# A nanobody interface with a ClbS/DfsB family protein

The target is a ClbS/DfsB family four-helix bundle protein from Actinomycetes.

Target sequence: MRSYESGTEFQAEITKRGSLFIGEFTDVPDDGWDRLIDGVDRTPRQMIAYQVGWMELLLGWEKDEQADKEVITPAPGFKWNQLGGLYESFYQRWNRKASTYC

Starting nanobody, numbered sequentially along the chain: QVQLVESGGGLVQAGGSLRLSCAASGITDSIALMGWYRQAPGKERELVAGIRSSGRRTYYADSVKGRFTISRDNAKNTVYLQMNSLKPEDTAVYYCAAFVLFSYRPFYWGQGTQVTVSS

Backbone model:
């Protein structure tokens, strides 16, 4: 498992991996964005939202840790036994972001 | 892909200790989080403890805080759960879990190891 020397190094690696992952969806046909990925319980649209949601949480936890703030996990307003609700929040946040920038 | 193999479970008397190990193999540099979940018969699987692959922060369920310690050895791709002051209520199958960011299969589970605490 990889150890990171700084929060900046962690941010850079997560951003790089995130960009590469999103790039894997470049060839999804328009009618495929809302169809379940074979063997996965998420559509391509949901998968991006899911992964971006987790990326933002991990980066936020690292930021709060570096600032000596309390790290609220998994997220404010959600407990570890409420992951279904957390994932739904990811999907809705991503839809708002996509609507704003697209 | 990531494979997880748990070890260290068994039968122990109340007040005793056990140390669980979870060895990860495969594309382990992509693991962002590892943790331990447990499931007692007739109950939902619940988070016991978690640790990031970087940083020093850990997470514990309230029921184990002060008794259990999660740690990692990134060079060995291994996460440990030191369980002290064990109670019969800790009896469960313990599952190692890994979260792999930016993967079509982002969450991986081990096969589980039984922990039984007798009174």
């Amino acid at each position: 498992m990889r150890s990171y020397e700084s929060g900046t190094e962690f941010q850079a690696e997560i951003t790089k991996r995130g960009s590469l992952f999103i790039g894997e969806f470049t060839d999804v046909p328009d009618d495929g964005w809302d169809r379940l990925i074979d063997g996965v319980d998420r559509t391509p649209r949901q998968m991006i939202a899911y992964q971006v949601g987790w990326m933002e949480l991990l980066l936020g936890w690292e930021k709060d840790e570096q600032a000596d703030k309390e790290v609220i996990t998994p997220a404010p307003g959600f407990k570890w036994n409420q992951l279904g609700g957390l994932y739904e929040s990811f999907y809705q946040r991503w839809n708002r972001k996509a609507s704003t920038y697209c | 892909q990531v494979q997880l193999v748990e070890s260290g479970g068994g039968l122990v008397q109340a007040g005793g200790s056990l140390r669980l190990s979870c060895a990860a193999s495969g594309i382990t540099d992509s693991i962002a989080l590892m943790g331990w979940y447990r499931q007692a018969p007739g109950k939902e699987r619940e988070l016991v403890a978690g640790i990031r692959s970087s940083g020093r922060r850990t997470y514990y369920a309230d029921s184990v805080k002060g008794r259990f310690t999660i740690s990692r050895d990134n060079a060995k791709n291994t996460v440990y759960l030191q369980m002290n002051s064990l109670k019969p209520e800790d009896t469960a199958v313990y599952y190692c879990a890994a979260f792999v960011l930016f993967s079509y299969r982002p969450f991986y589970w081990g096969q589980g190891t039984q922990v039984t605490v007798s009174s």

All structures and binding outcomes described here come from computation, not measurement.

## CDR1 and CDR3 at the helical face

The first round combines S30N+R105V, in CDR1 and CDR3, and the modelled interface improves. Ser30 only grazes the target's Arg17, whereas the longer asparagine hydrogen-bonds to it. Neither arginine nor valine at binder position 105 keeps a stable contact. The new bond is a plausible cause, but the changes are not tested separately. Both enter the current lead.

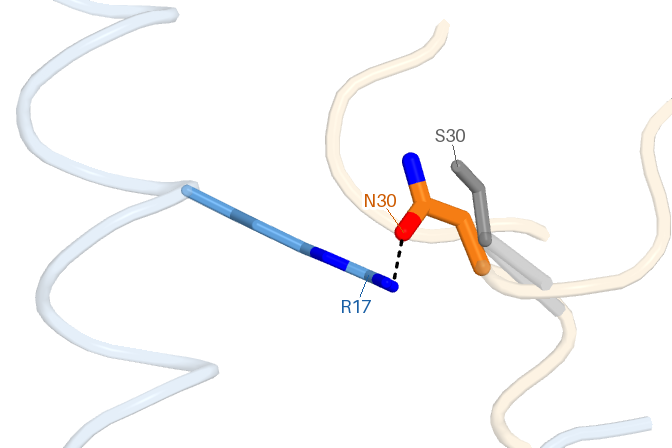
S30N beside target Arg17, with the old side chain gray, the new one orange and target residues blue, as in all close-ups. Here and below, any dashes link polar atoms that lie close in one sampled model; only those that persist from model to model count as bonds in the text.

With L33S, in CDR1, the nanobody is predicted to bind far worse. Leu33 rests against the target's Leu58 and Trp61, and with serine no reliable binding arrangement emerges. A small polar side chain probably leaves this hydrophobic patch uncovered, and leucine stays.

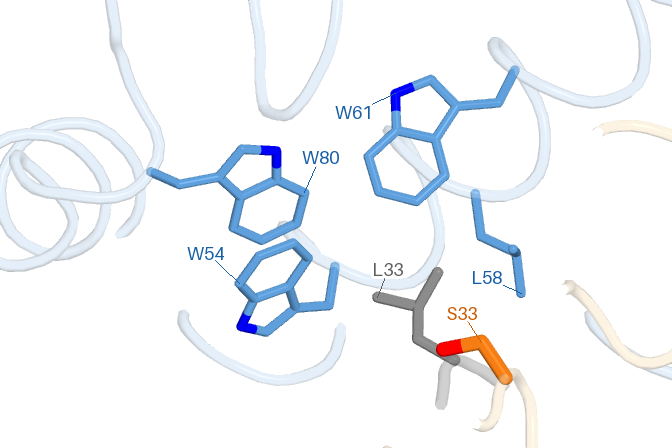
L33S with target Trp54, Leu58, Trp61 and Trp80.

The CDR3 change L101W underperforms severely in silico. Leu101 nestles among the target's Ile14, Trp54 and Leu58, while the tryptophan variant cannot be placed with confidence. The rigid indole may be too large for this space, and it is discarded.

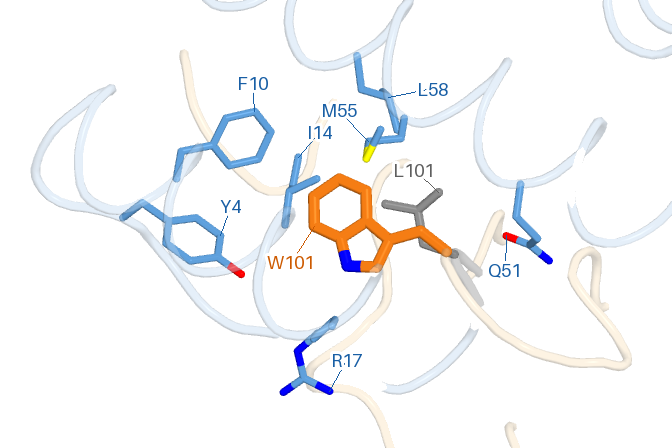
L101W with target residues including Phe10, Ile14, Met55 and Leu58.

## CDR3 around target Gln51

F102L comes out far behind in the prediction. The binder's Phe102 lies across the target's Ile14, Arg17, Gly18, Phe21, Gln51 and Met55, and its backbone hydrogen-bonds to Gln51. Leucine yields no dependable model of the complex, so hydrophobicity alone seems insufficient here. It is not adopted.

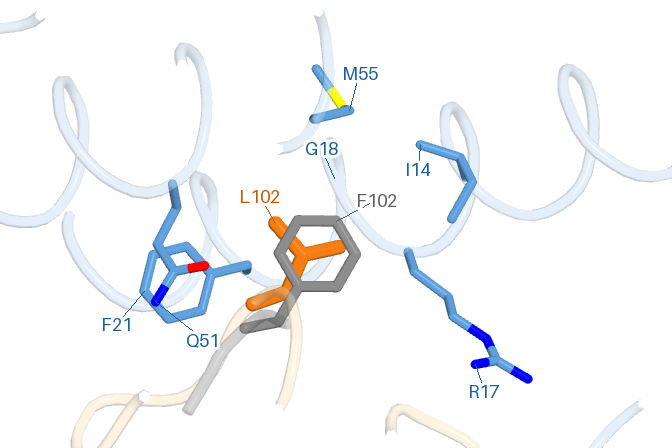
F102L with target Ile14, Arg17, Gly18, Phe21, Gln51 and Met55.

At the same position, F102G is predicted to strengthen binding. Glycine gives up all the ring's contacts but keeps the backbone bond to the target's Gln51. Other contacts rearrange: the binder's Asp29 meets target Arg2, Ala32 meets Phe10, and Arg52 reaches Leu58 as Ala32 and Leu33 leave it. Glycine's flexibility may let the loop settle in a way that neither phenylalanine nor leucine allows. Gly102 joins the current lead.

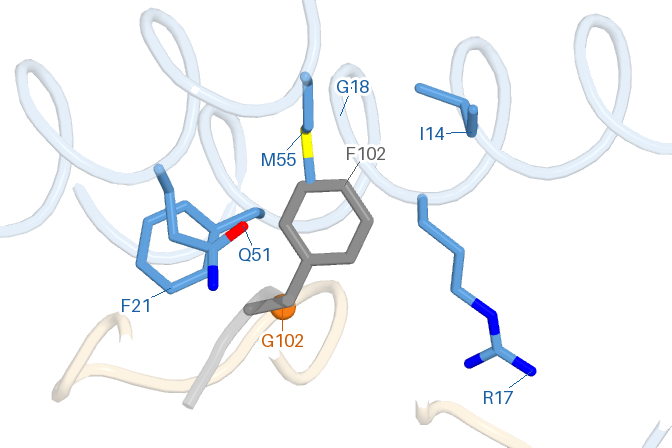
F102G with target Ile14, Arg17, Gly18, Phe21, Gln51 and Met55.

Further along CDR3, P106D makes the modelled interface deteriorate sharply. Proline sits against the target's Tyr50; aspartate hydrogen-bonds to it instead, but the nanobody moves and loses its contacts with target Arg2 and Leu58. A polar bond apparently cannot replace proline's nonpolar ring and backbone restraint. Proline is retained.

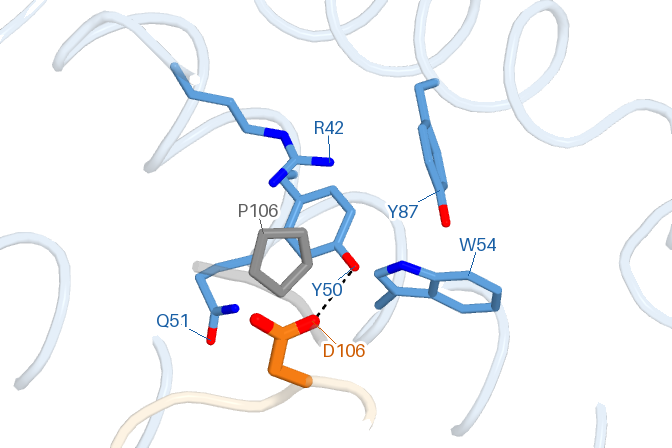
P106D with target Arg42, Tyr50, Gln51, Trp54 and Tyr87.

F99L, also in CDR3, is predicted to bind worse. Phe99 spans the target's Gln51, Trp54 and Leu58, whereas leucine reaches only Trp54. The broad aromatic face seems needed to cover this surface, and the current lead keeps it.

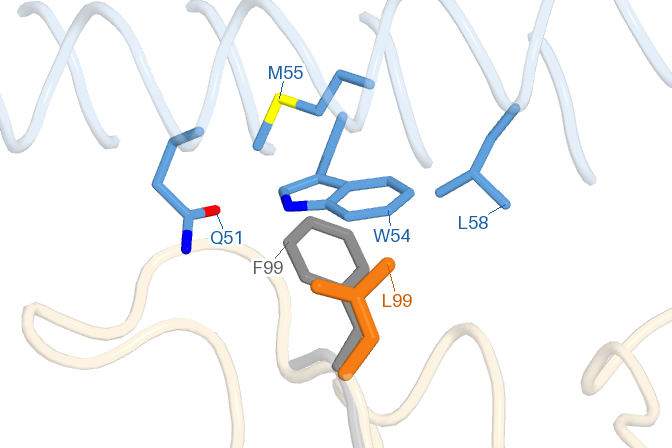
F99L with target Gln51, Trp54, Met55 and Leu58.

In the next round, P106Y underperforms by a wide margin in silico. Tyrosine loses proline's contact with the target's Tyr50 and finds no lasting partner. The nanobody repositions, giving up contacts with target Arg2, Phe10 and Leu58. A larger ring evidently does not reproduce proline's fit, and it is set aside.

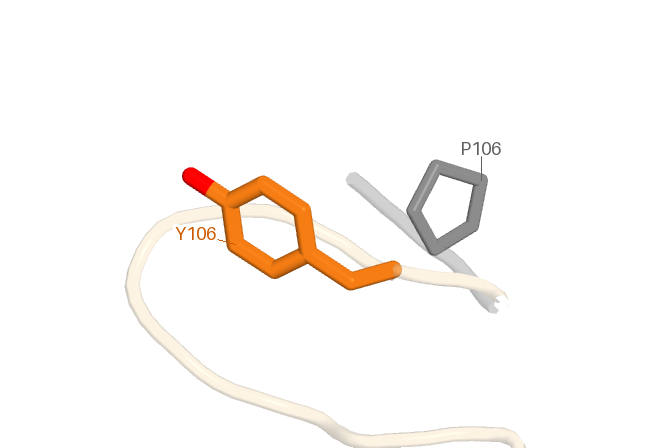
P106Y, with the old binder laid onto the new pose and no target residue close enough to draw.

## CDR1 near the target's N-terminus

N30Q leaves the prediction essentially unchanged. Both amides hydrogen-bond to the target's Arg17, and the longer glutamine also leans against it, while the binder's Arg52 loses touch with target Leu58. Either amide length seems acceptable, and Asn30 remains.

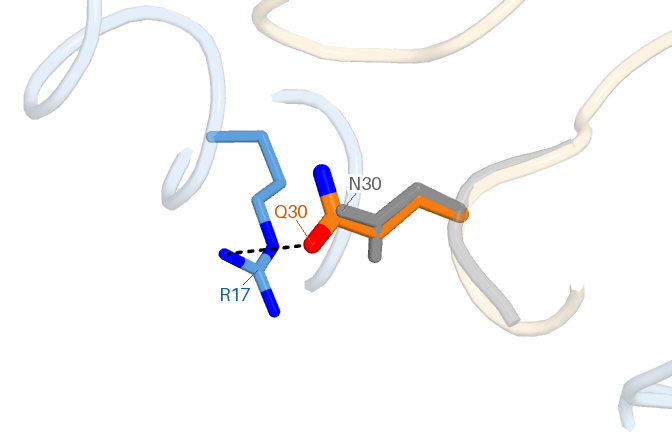
N30Q beside target Arg17.

The neighbouring change D29G is predicted to weaken binding greatly. Asp29 lies against the target's Arg2 and hydrogen-bonds to its backbone; glycine merely brushes Arg2 and Tyr4. The binder's framework also loosens, with Arg72 losing a bond to the Arg2 backbone and Asn77 its packing against Met1. Aspartate probably helps organize the hold on this terminus, and it stays.

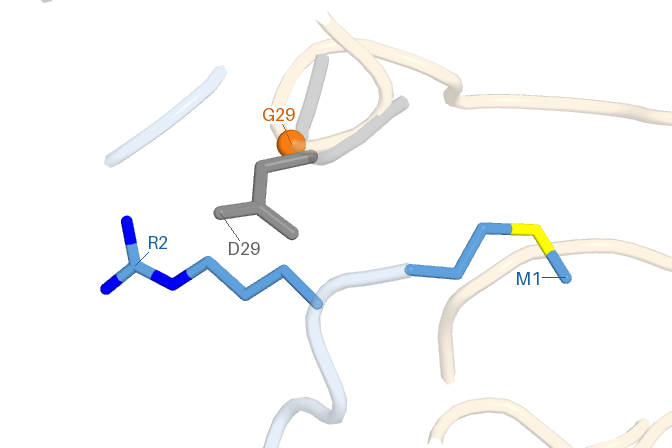
D29G with target Met1 and Arg2.

## CDR2 and the patch around target Trp61 and Glu65

R57L, in CDR2, comes out ahead in the prediction. Arg57 forms a salt bridge with the target's Glu65, whereas leucine has no persistent contact. Meanwhile the binder's Arg56 settles against Glu65, Thr58 against target Trp61 and Thr28 against target Met1. The benefit may be indirect, with the adjacent arginine making this salt bridge dispensable. Leu57 is carried into the current lead.

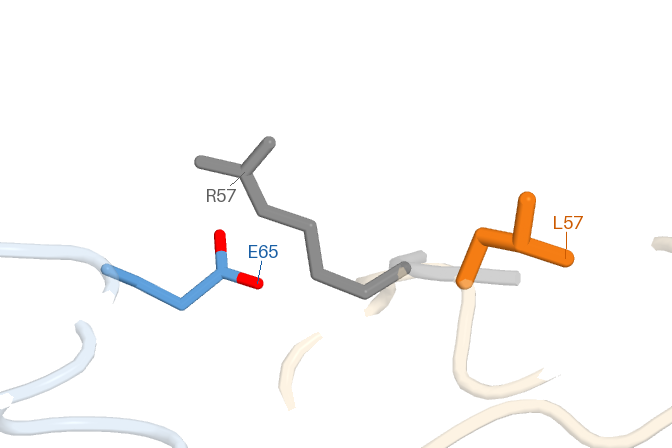
R57L beside target Glu65.

With L33F+R52G, in CDR1 and CDR2, the modelled interface deteriorates markedly. Phe33 keeps leucine's contact with the target's Trp61 and adds Trp80. Gly52, however, loses arginine's salt bridges to target Glu62 and Glu65 and its packing against Leu58 and Trp61. The binder's Thr58 also leaves target Trp61 and Thr73. Losing the arginine is the likelier cause, although the pair cannot be separated. Neither is kept.

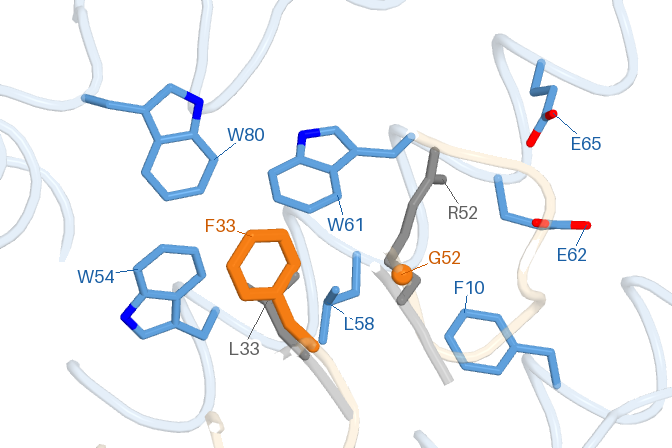
L33F+R52G with target residues including Leu58, Trp61, Glu62, Glu65 and Trp80.

## CDR3 and CDR2 along the helices

G102T, in CDR3, is predicted to bind far worse. Glycine's backbone bonds to the target's Gln51, but threonine leaves the docking unresolved. Since phenylalanine is tolerated and leucine is not, size alone is no explanation; branched side chains may suit this part of the loop poorly. Glycine stays.

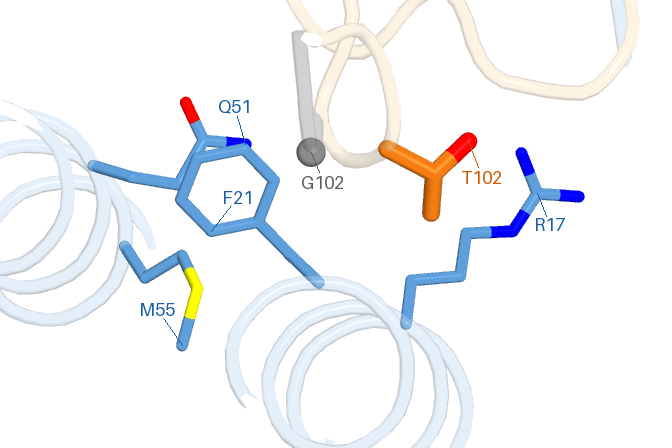
G102T with target Arg17, Phe21, Gln51 and Met55.

P106A falls far behind in the prediction. In the current lead, the binder's Pro106 touches the target's Arg42 and Tyr50, with a backbone hydrogen bond to Tyr50. Alanine maintains none of this, and the nanobody shifts, drawing its Leu33 from target Trp61 to Trp80. Being small and nonpolar is apparently not enough, so alanine is rejected.

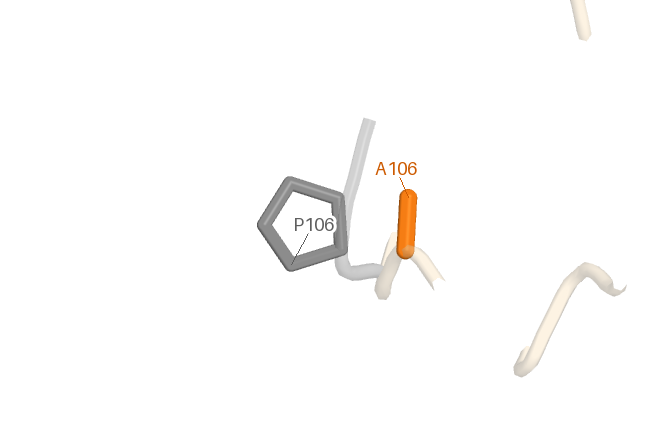
P106A, with the old binder laid onto the new pose and no target residue close enough to draw.

The CDR2 pair S53I+S54F underperforms in silico. Ser53 touches the target's Tyr4 and Phe10, while isoleucine meets Met1 instead. Phe54 spreads over target Tyr4, Ser6, Gly7 and Phe10 but lacks serine's hydrogen bond to Glu62. The binder's Arg52 and Thr58 also lose target Trp61. The combined bulk may displace the loop, and both serines remain.

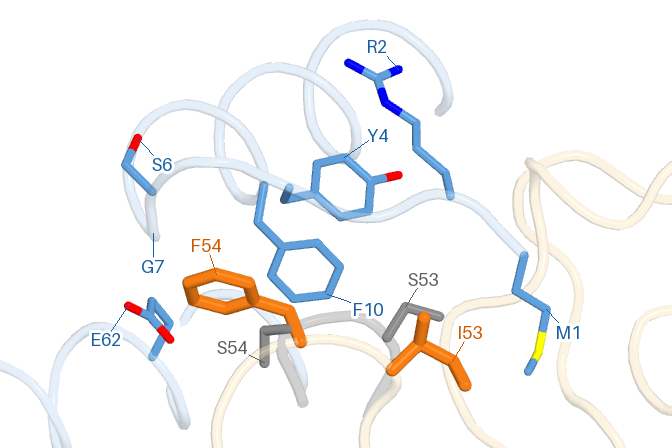
S53I+S54F with target residues including Met1, Tyr4, Phe10 and Glu62.

P106D, now tried with Leu57 present, is predicted to weaken binding substantially. Aspartate again hydrogen-bonds to the target's Tyr50 but forfeits proline's packing against Tyr50 and Arg42. The binder's Val105 gains contacts with target Gln51 and Met55, while Thr28 and Asp29 release the N-terminus. Proline stays; all its replacements are consistent with a role in shaping CDR3.

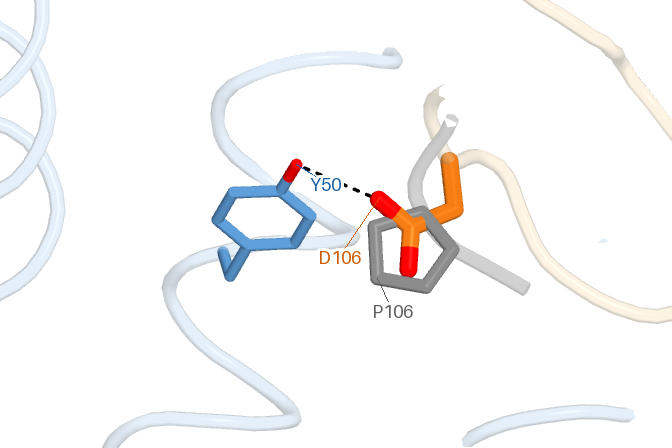
P106D near target Tyr50, with the old binder laid onto the new pose.

## The interface as a whole

The best design carries S30N+R57L+F102G+R105V. It is predicted to bind far better than the starting nanobody, with a confidently modelled interface.

Final sequence: QVQLVESGGGLVQAGGSLRLSCAASGITDNIALMGWYRQAPGKERELVAGIRSSGRLTYYADSVKGRFTISRDNAKNTVYLQMNSLKPEDTAVYYCAAFVLGSYVPFYWGQGTQVTVSS

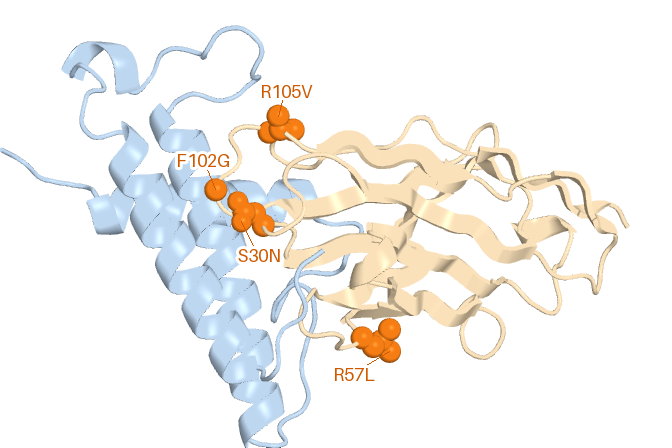
The whole final complex, with the target pale blue, the binder pale orange and side chains that differ from the start as orange spheres.

The predictions favor close-fitting hydrophobic side chains along the target's helices: binder Phe99 over Trp54 and Leu58, Leu101 near Ile14 and Met55, Leu33 against Trp61, and Pro106 against Tyr50. The target's Gln51 is best met by CDR3 backbone hydrogen bonds, with glycine preferred at binder position 102.

Among polar contacts, the predictions favor binder Asp29 at the target's N-terminus and accept either amide at position 30. The best design pairs its Arg52 and Arg56 with target Glu62 and Glu65, while position 57 needs no charge.

The predictions disfavor replacing the binder's Pro106, removing the Asp29 side chain, and placing serine at 33, leucine at 99, tryptophan at 101, or leucine or threonine at 102. They also disfavor enlarging both serines at 53 and 54, and combining Phe33 with the loss of Arg52.